The site on this target, a PPOX class F420-dependent oxidoreductase from a Chloroflexota bacterium, posed a mixed chemical problem. Its strands offered nonpolar side chains interspersed with polar ones, bordered by arginines and a lysine. A binder had to cover the greasy parts while satisfying any polar groups it took away from water.

Target sequence: MNLSPELRALLEKKAFGHVITMNPDGSPQVTLVWVDVHNEKPSFNTNTARQKGRNLSRDQRVMMSVQDPDNLGNYALIEGTAQVSTDGAAAQIDHLAQKYSGAAQYRMAPGEVRISVDIDVTRVSGRGPWVA

Starting binder, an 82-residue minibinder: SKKLSLKEILKLLRAFTIALNGPGKKLSDKQREKAKRQFKKIFGVPYEKFMASPDDDGVNVKDVVDDDFNLDFDFDFDFDDD

Predicted starting complex, target first:
Amino acid sequence: MNLSPELRALLEKKAFGHVITMNPDGSPQVTLVWVDVHNEKPSFNTNTARQKGRNLSRDQRVMMSVQDPDNLGNYALIEGTAQVSTDGAAAQIDHLAQKYSGAAQYRMAPGEVRISVDIDVTRVSGRGPWVA
Amino acid sequence: SKKLSLKEILKLLRAFTIALNGPGKKLSDKQREKAKRQFKKIFGVPYEKFMASPDDDGVNVKDVVDDDFNLDFDFDFDFDDD
Repeated sequence: MNLSPELRALLEKKAFGHVITMNPDGSPQVTLVWVDVHNEKPSFNTNTARQKGRNLSRDQRVMMSVQDPDNLGNYALIEGTAQVSTDGAAAQIDHLAQKYSGAAQYRMAPGEVRISVDIDVTRVSGRGPWVA
Repeated sequence: SKKLSLKEILKLLRAFTIALNGPGKKLSDKQREKAKRQFKKIFGVPYEKFMASPDDDGVNVKDVVDDDFNLDFDFDFDFDDD
């Protein structure tokens, strides 16, 4: 699914992102995420050691709620499958840290491996101009 | 009580975002503290920690039940979202 101009505009804001990944026992884990557009897809960043990172290596199903910081009643609900990559992930998290916190770069822990999670979108729903 | 769907979990989180981060603060200070206590009861972590970092632990939502949404503060919660 192509990224609409309206959804792109939302993802470029300091939006409130919540992502669900699936634990091995089938229960959901929900986490806060910083969101952006990466490789023309809705995207977030994590590392290989976090539970959401381990979950996505096993089960690529993902659901993400992106809430508009300029109108918190509006949100995009994004469903799809994760495309995980390491190339460009360090640059992505630096950009996200600057966008959300103003930091010049993200401070990685020793041995940390960042991953980009680009979502191959199957459905966009919710409330706002990004819903057709 | 019943388990929440994935969409219902996200709707609940959006409702807390509206209540605790909305312009003009819809809740009094007392109502805000009550909402944060309810968040911790429901999700098992303090709201501030959940919101502090994109790589903090988040929550495993195994046993959140519908009666946890009978909140004492004044905002609408609706399970009808797509």

All complexes here were modelled, and every binding outcome is a prediction drawn from those models, not a measurement. Each variant was built on the best design so far, the incumbent, and compared with it.

In the starting model, the binder's first helix lay across the target's His18, Ile20 and Met63. Its third helix met the target's Thr31 and Leu32, and the loop after it ran alongside the target strand from Pro28 to Val30.

## Variant 1

I18A/D57A was predicted to impair binding. In the binder's first helix, Ala18 still packed against the target's Leu72, as isoleucine had. In the loop, Ala57 lost the backbone hydrogen bond that Asp57 had made to the target's Gln29. Alanine has the same backbone groups, so the loop may have shifted. The binder's Lys7 also left the target's Met63 and Leu77, and the starting design remained the incumbent.

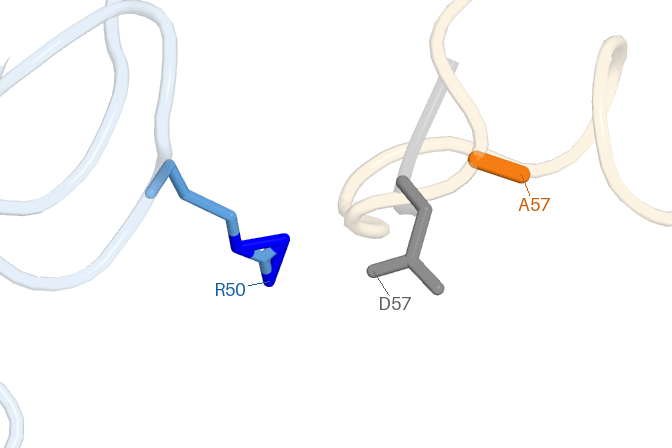
D57A near the target's Arg50, with the old side chain gray, the new one orange and target residues blue. The close-ups each come from a single predicted structure, whose polar contacts are dashed; only those that persist from model to model count as bonds in the text.

## Variant 2

K7D/R14L, both in the first helix, was predicted to bind much more weakly. The binder's Arg14 had hydrogen-bonded to the target's Ser65, Tyr75 and, through the backbone, Gln67. Leucine kept the packing on Gln67 and Tyr75 but none of those bonds. Asp7 removed a like charge near the target's Arg123, yet only grazed Met63, where lysine had covered both Met63 and Leu77.

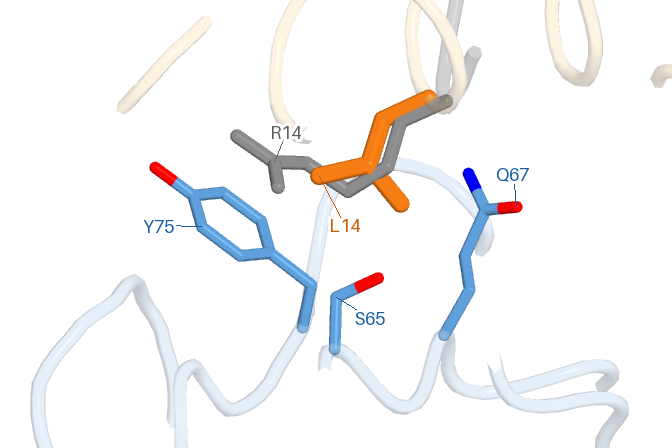
R14L with the target's Ser65, Gln67 and Tyr75.

## Variant 3

R14Y/D57G was far inferior by the score. Despite its hydroxyl, the binder's Tyr14 reproduced none of arginine's hydrogen bonds and packed only on the target's Gln67. A rigid ring probably could not follow the path of the long, flexible arginine. Gly57, like alanine before it, lost the target's Gln29, so the cost could have been shared.

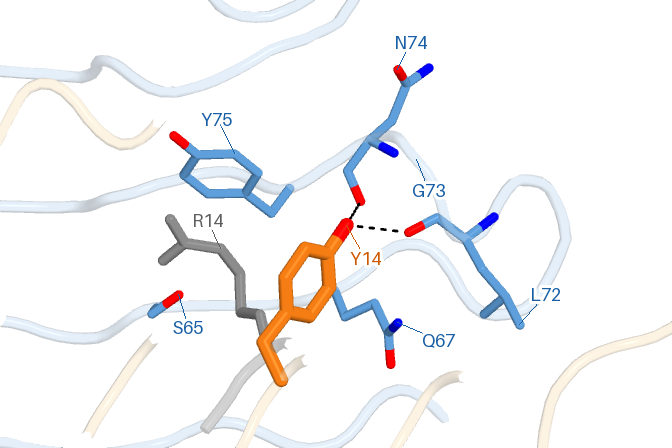
R14Y with the target's Ser65, Gln67, Leu72 and Tyr75.

## Variant 4

With K7H/R14A, predicted affinity fell sharply. The binder's His7 made no lasting contact, and Ala14 merely brushed the target's His18 and Gln67. Aliphatic, aromatic and small replacements for Arg14 had now all accompanied large losses. This suggested that its reach and hydrogen bonding mattered, although it was never changed alone.

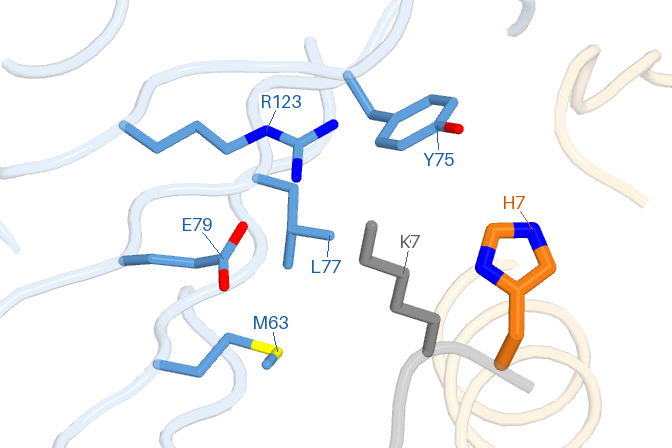
K7H with the target's Met63, Leu77 and Arg123.

## Variant 5

D55S/V61L, in the binder's loop, was predicted to be deleterious. Asp55 had formed a salt bridge with the target's Arg114 and hydrogen bonds to Tyr106 and, through the backbone, Arg50; serine held none of them. Leu61 lost the backbone pairing that valine had made with the target's Pro28. With nothing gained in exchange, the loop appeared to have loosened at both positions.

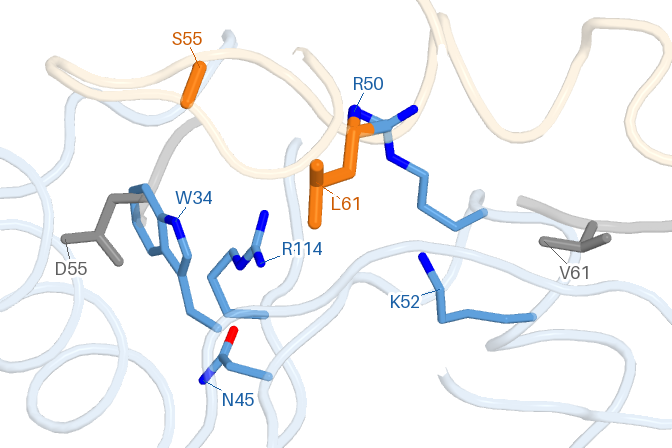
D55S/V61L, with the old binder laid onto the new pose, near the target's Trp34, Arg50, Lys52 and Arg114.

## Variant 6

K7I/N21I was predicted to bind more weakly. Isoleucine might have seemed a match for the target's nonpolar Met63 and Leu77, but the binder's Ile7 engaged neither, perhaps lacking lysine's reach. Ile21 packed on the target's Phe16 as asparagine had. The binder's Leu6 and Leu10 also shed some packing, hinting at a less well seated first helix.

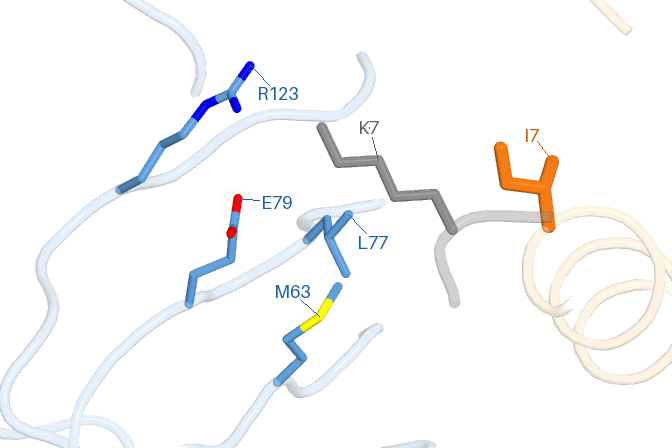
K7I with the target's Met63, Leu77 and Arg123.

## Variant 7

D55T/V61F was predicted to be neutral. The binder's Thr55 gave up aspartate's polar contacts but packed on the target's Trp34. Phe61 kept the backbone bond to the target's Pro28 and added packing on Pro28 and Val30. Unlike in variant 5, new nonpolar contact may have offset the lost salt bridge. The starting design stayed the incumbent.

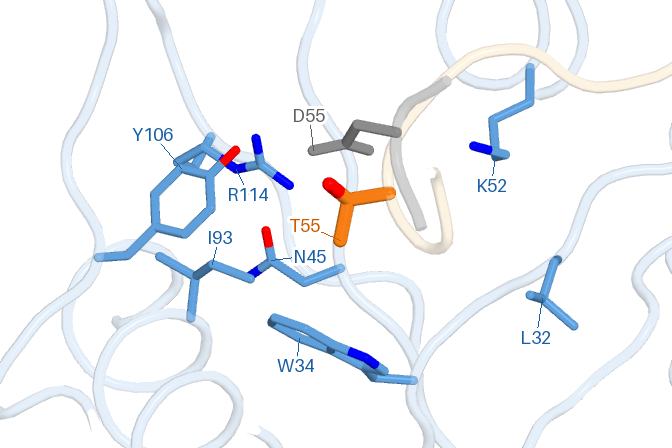
D55T with the target's Trp34, Lys52, Tyr106 and Arg114.

## Variant 8

G22D/D63E was predicted to improve binding and became the incumbent. Just past the first helix, the binder's Asp22 packed on the target's Leu72, which glycine had scarcely reached. Position 63 stayed off the target with either acid. The binder's Phe50 gained packing on the target's Leu32, while Arg14 lost its hydrogen bond to Tyr75, which therefore seemed dispensable. These mixed changes only partly explained the result.

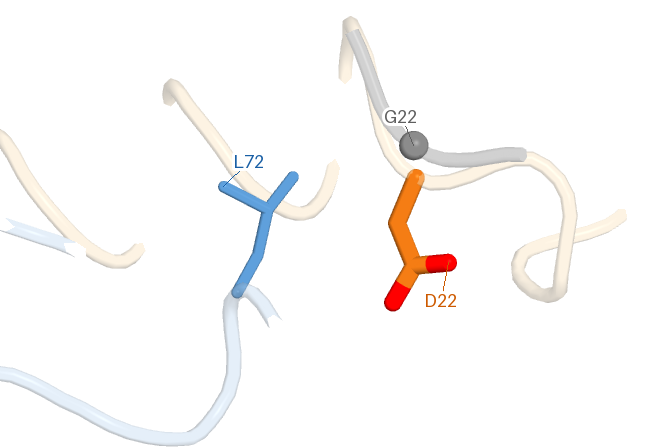
G22D beside the target's Leu72.

## Variant 9

Predicted affinity rose with F50Y/V59I, and both substitutions were carried forward. In the third helix, the binder's Tyr50 kept phenylalanine's packing on the target's His18, Thr31 and Leu32 and added a hydrogen bond to His18. In the loop, Ile59 kept valine's backbone pairing with the target's Val30 and, being one carbon larger, also packed against it.

The binder's Asp55 gained a backbone bond to the target's Leu32 and a salt bridge with Lys52, while losing Tyr106. Each substitution had added a contact while preserving the old ones, so neither could take sole credit.

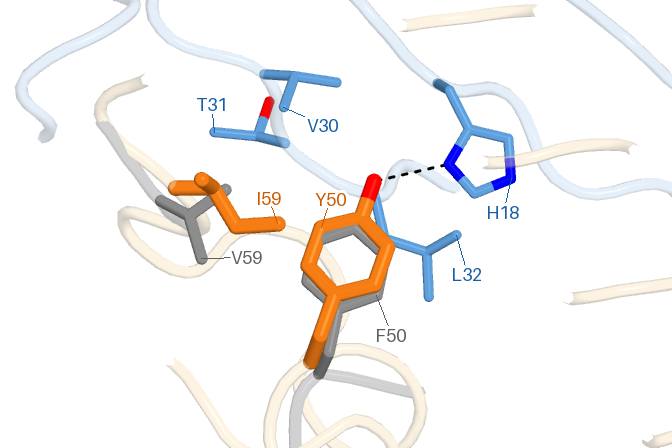
F50Y/V59I with the target's His18, Val30, Thr31 and Leu32.

## Variant 10

L6P/K26N left predicted affinity about unchanged and was not kept. The binder's Pro6 held on to the target's Ile20 and Met63 but gave up leucine's contacts with Met22 and Pro28. Proline is often tolerated near the start of a helix, which may have applied here. Neither residue at binder position 26 engaged the target.

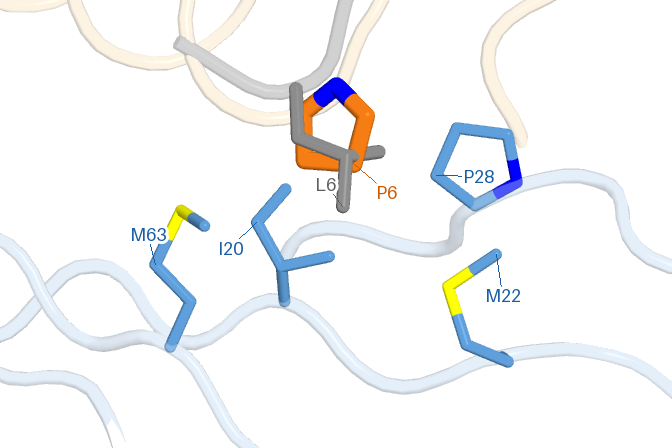
L6P with the target's Ile20, Met22, Pro28 and Met63.

## Variant 11

L6P/R32K was level with the incumbent by the score and did not replace it. The binder's Pro6 again packed only on the target's Ile20 and Met63, while position 32, in the second helix, made no steady contact before or after. The repeat suggested that reaching Met22 and Pro28 from position 6 was optional.

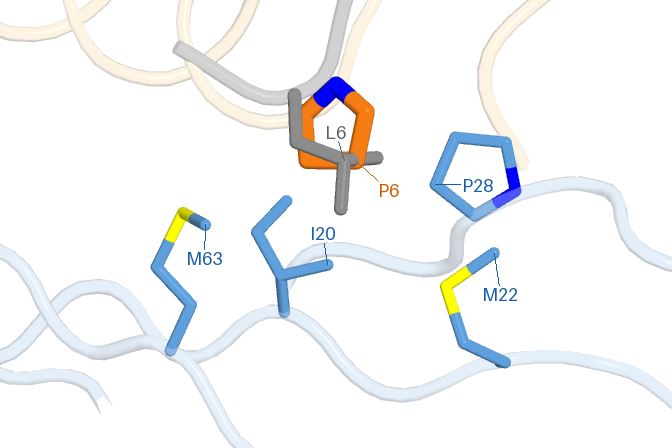
L6P in this variant, with the target's Ile20, Met22, Pro28 and Met63.

## Variant 12

L10G/D76S was predicted to be strongly deleterious. The binder's Leu10 had packed among the target's His18, Ile20, Met63 and Ser65, a surface that glycine hardly touched. The binder's Arg14, a helical turn away, also lost its hold on Ser65 and Gln67. Since position 76 made no steady contact, the likelier cause was Gly10, which removed nonpolar bulk and may have destabilized the helix.

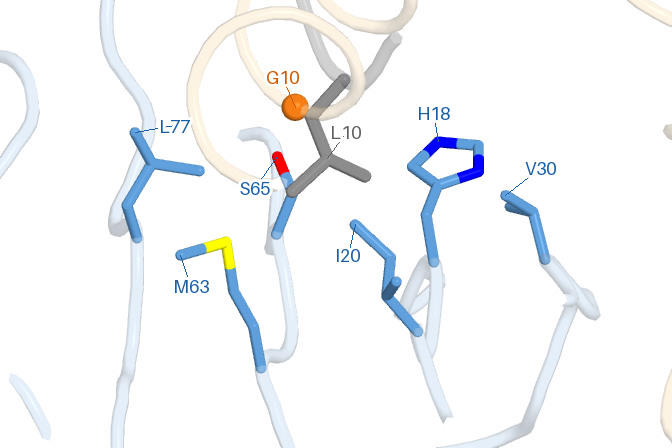
L10G with the target's His18, Ile20, Met63 and Ser65.

## Variant 13

L13K/I59Q was far inferior by the score. The binder's Leu13 had packed on the target's His18 and Val30, and Ile59 had also met Val30. The variant could not be placed on the target with confidence, so its contacts could not be read. Surrounding a valine with charged and polar groups was plausibly costly, but this remained an inference.

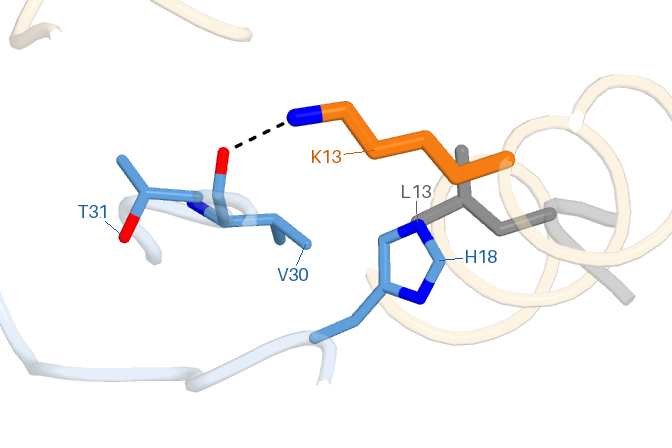
L13K with the target's His18, Val30 and Thr31.

## Variant 14

G24E/R32K was predicted to be neutral, and the incumbent stood. Binder positions 24, in a loop, and 32, in the second helix, made no steady contact with either their old or new side chains, consistent with the lack of effect.

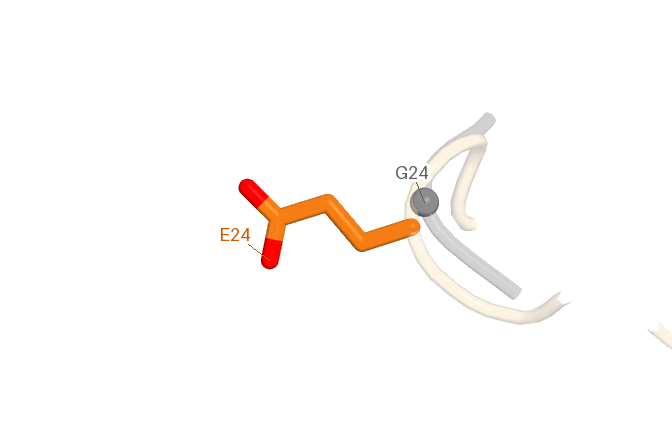
G24E, with no target residue close enough to be drawn.

## Variant 15

I59G/N60D was predicted to impair binding. The binder's Gly59 retained the backbone pairing with the target's Val30 but lost the side-chain packing. Asp60 still hydrogen-bonded to the target's Asn23 and Gln51, as asparagine had. The missing bulk and added flexibility at position 59 offered the simpler explanation, though the new charge may have contributed.

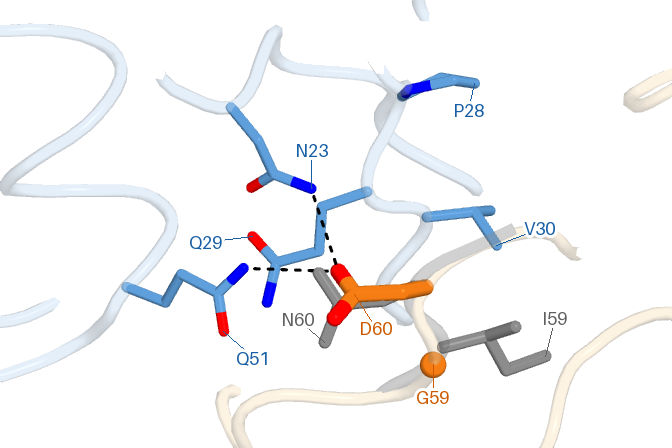
I59G/N60D with the target's Asn23, Val30 and Gln51.

## Variant 16

K2R/F69L was predicted to bind more tightly and became the incumbent. Both positions lay in binder loops, and neither had steady contact with the target before or after. The contacts did not explain the gain.

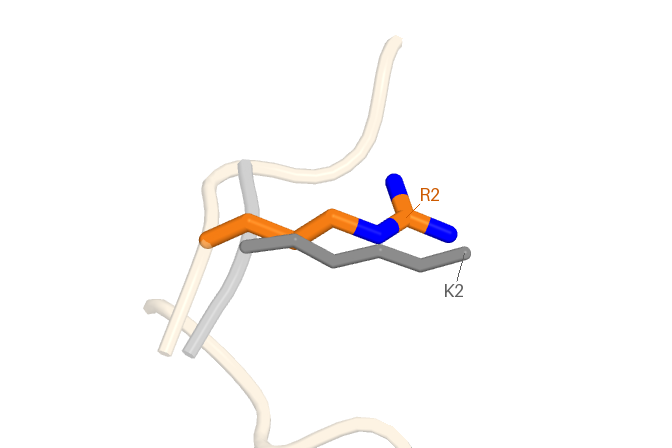
K2R, with no target residue near enough to be shown.

## Variant 17

Predicted affinity fell with L6I/D78R. The binder's Ile6 kept the target's Ile20, Pro28 and Met63 but lost Met22. That alone was a poor explanation, since proline had lost Met22 without penalty. However, the binder's Lys7 also left the target's Leu77, and Ile9 left Ile20 and Pro28, so the branched side chain may have nudged the helix. Arg78 made no steady contact, but its charge reversal could not be excluded.

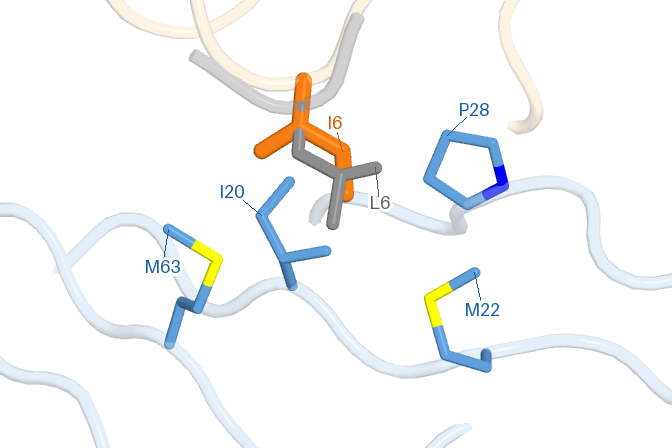
L6I with the target's Ile20, Met22, Pro28 and Met63.

## Variant 18

N21Y/N60T was inferior by the score and was not kept. The binder's Tyr21 packed on the target's Phe16, whereas asparagine had only grazed Leu72. Thr60 kept the hydrogen bond to the target's Asn23 but lost Gln51, and the neighbouring Ile59 stopped packing on Val30. These losses in the loop may have outweighed the new aromatic contact.

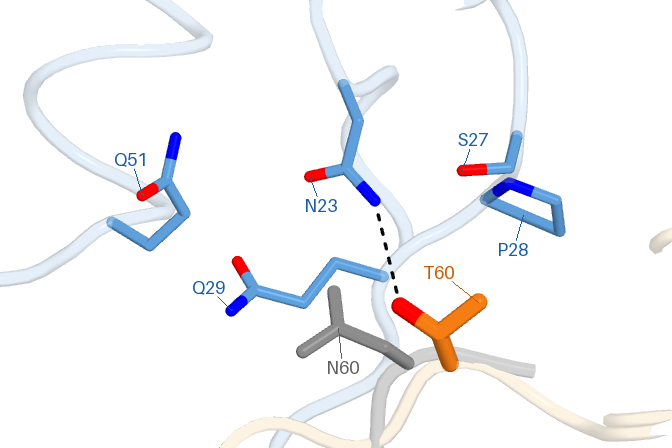
N60T with the target's Asn23, Gln29 and Gln51.

## The final design

The best design was variant 16, carrying K2R/G22D/F50Y/V59I/D63E/F69L. It was far superior to the start by the score, and its interface was predicted with confidence.

Final sequence: SRKLSLKEILKLLRAFTIALNDPGKKLSDKQREKAKRQFKKIFGVPYEKYMASPDDDGINVKEVVDDDLNLDFDFDFDFDDD

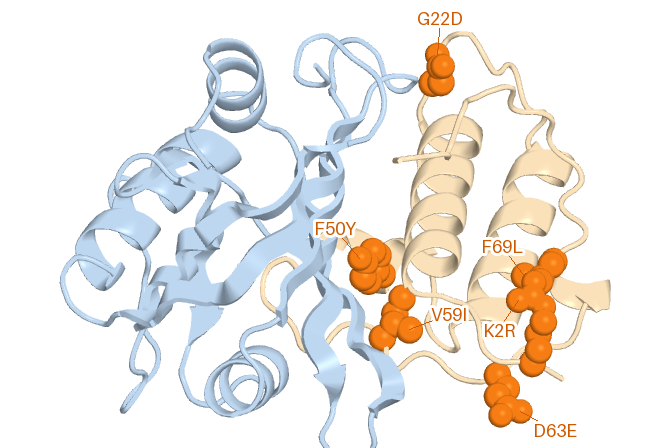
The whole final complex, with the target pale blue, the binder pale orange and side chains that differ from the start as orange spheres.

## What this target wants

The predictions favored a nonpolar helical face, with the binder's Leu10 and Leu13 covering the target's His18, Ile20, Val30 and Met63. Beside them they favored Arg14, long enough to hydrogen-bond to the target's Ser65 and Gln67, and Lys7, reaching Leu77 despite the nearby Arg123. Binder position 6 accepted leucine or proline.

They also favored an aromatic residue with a hydrogen-bonding group at binder position 50, against the target's His18, and a loop paired backbone to backbone with the target's Pro28, Val30 and Leu32. That loop did best with nonpolar Ile59 on Val30, Asn60 bridging Asn23 and Gln51, and Asp57 retained. Its Asp55 suited the target's Lys52 and Arg114, although threonine was tolerated alongside Phe61.

The changes to avoid, by these predictions, were glycine at binder positions 10 or 59, charged or polar side chains at 13 and 59, and replacement of Arg14. Because substitutions always came in pairs, each single-position preference remained an inference.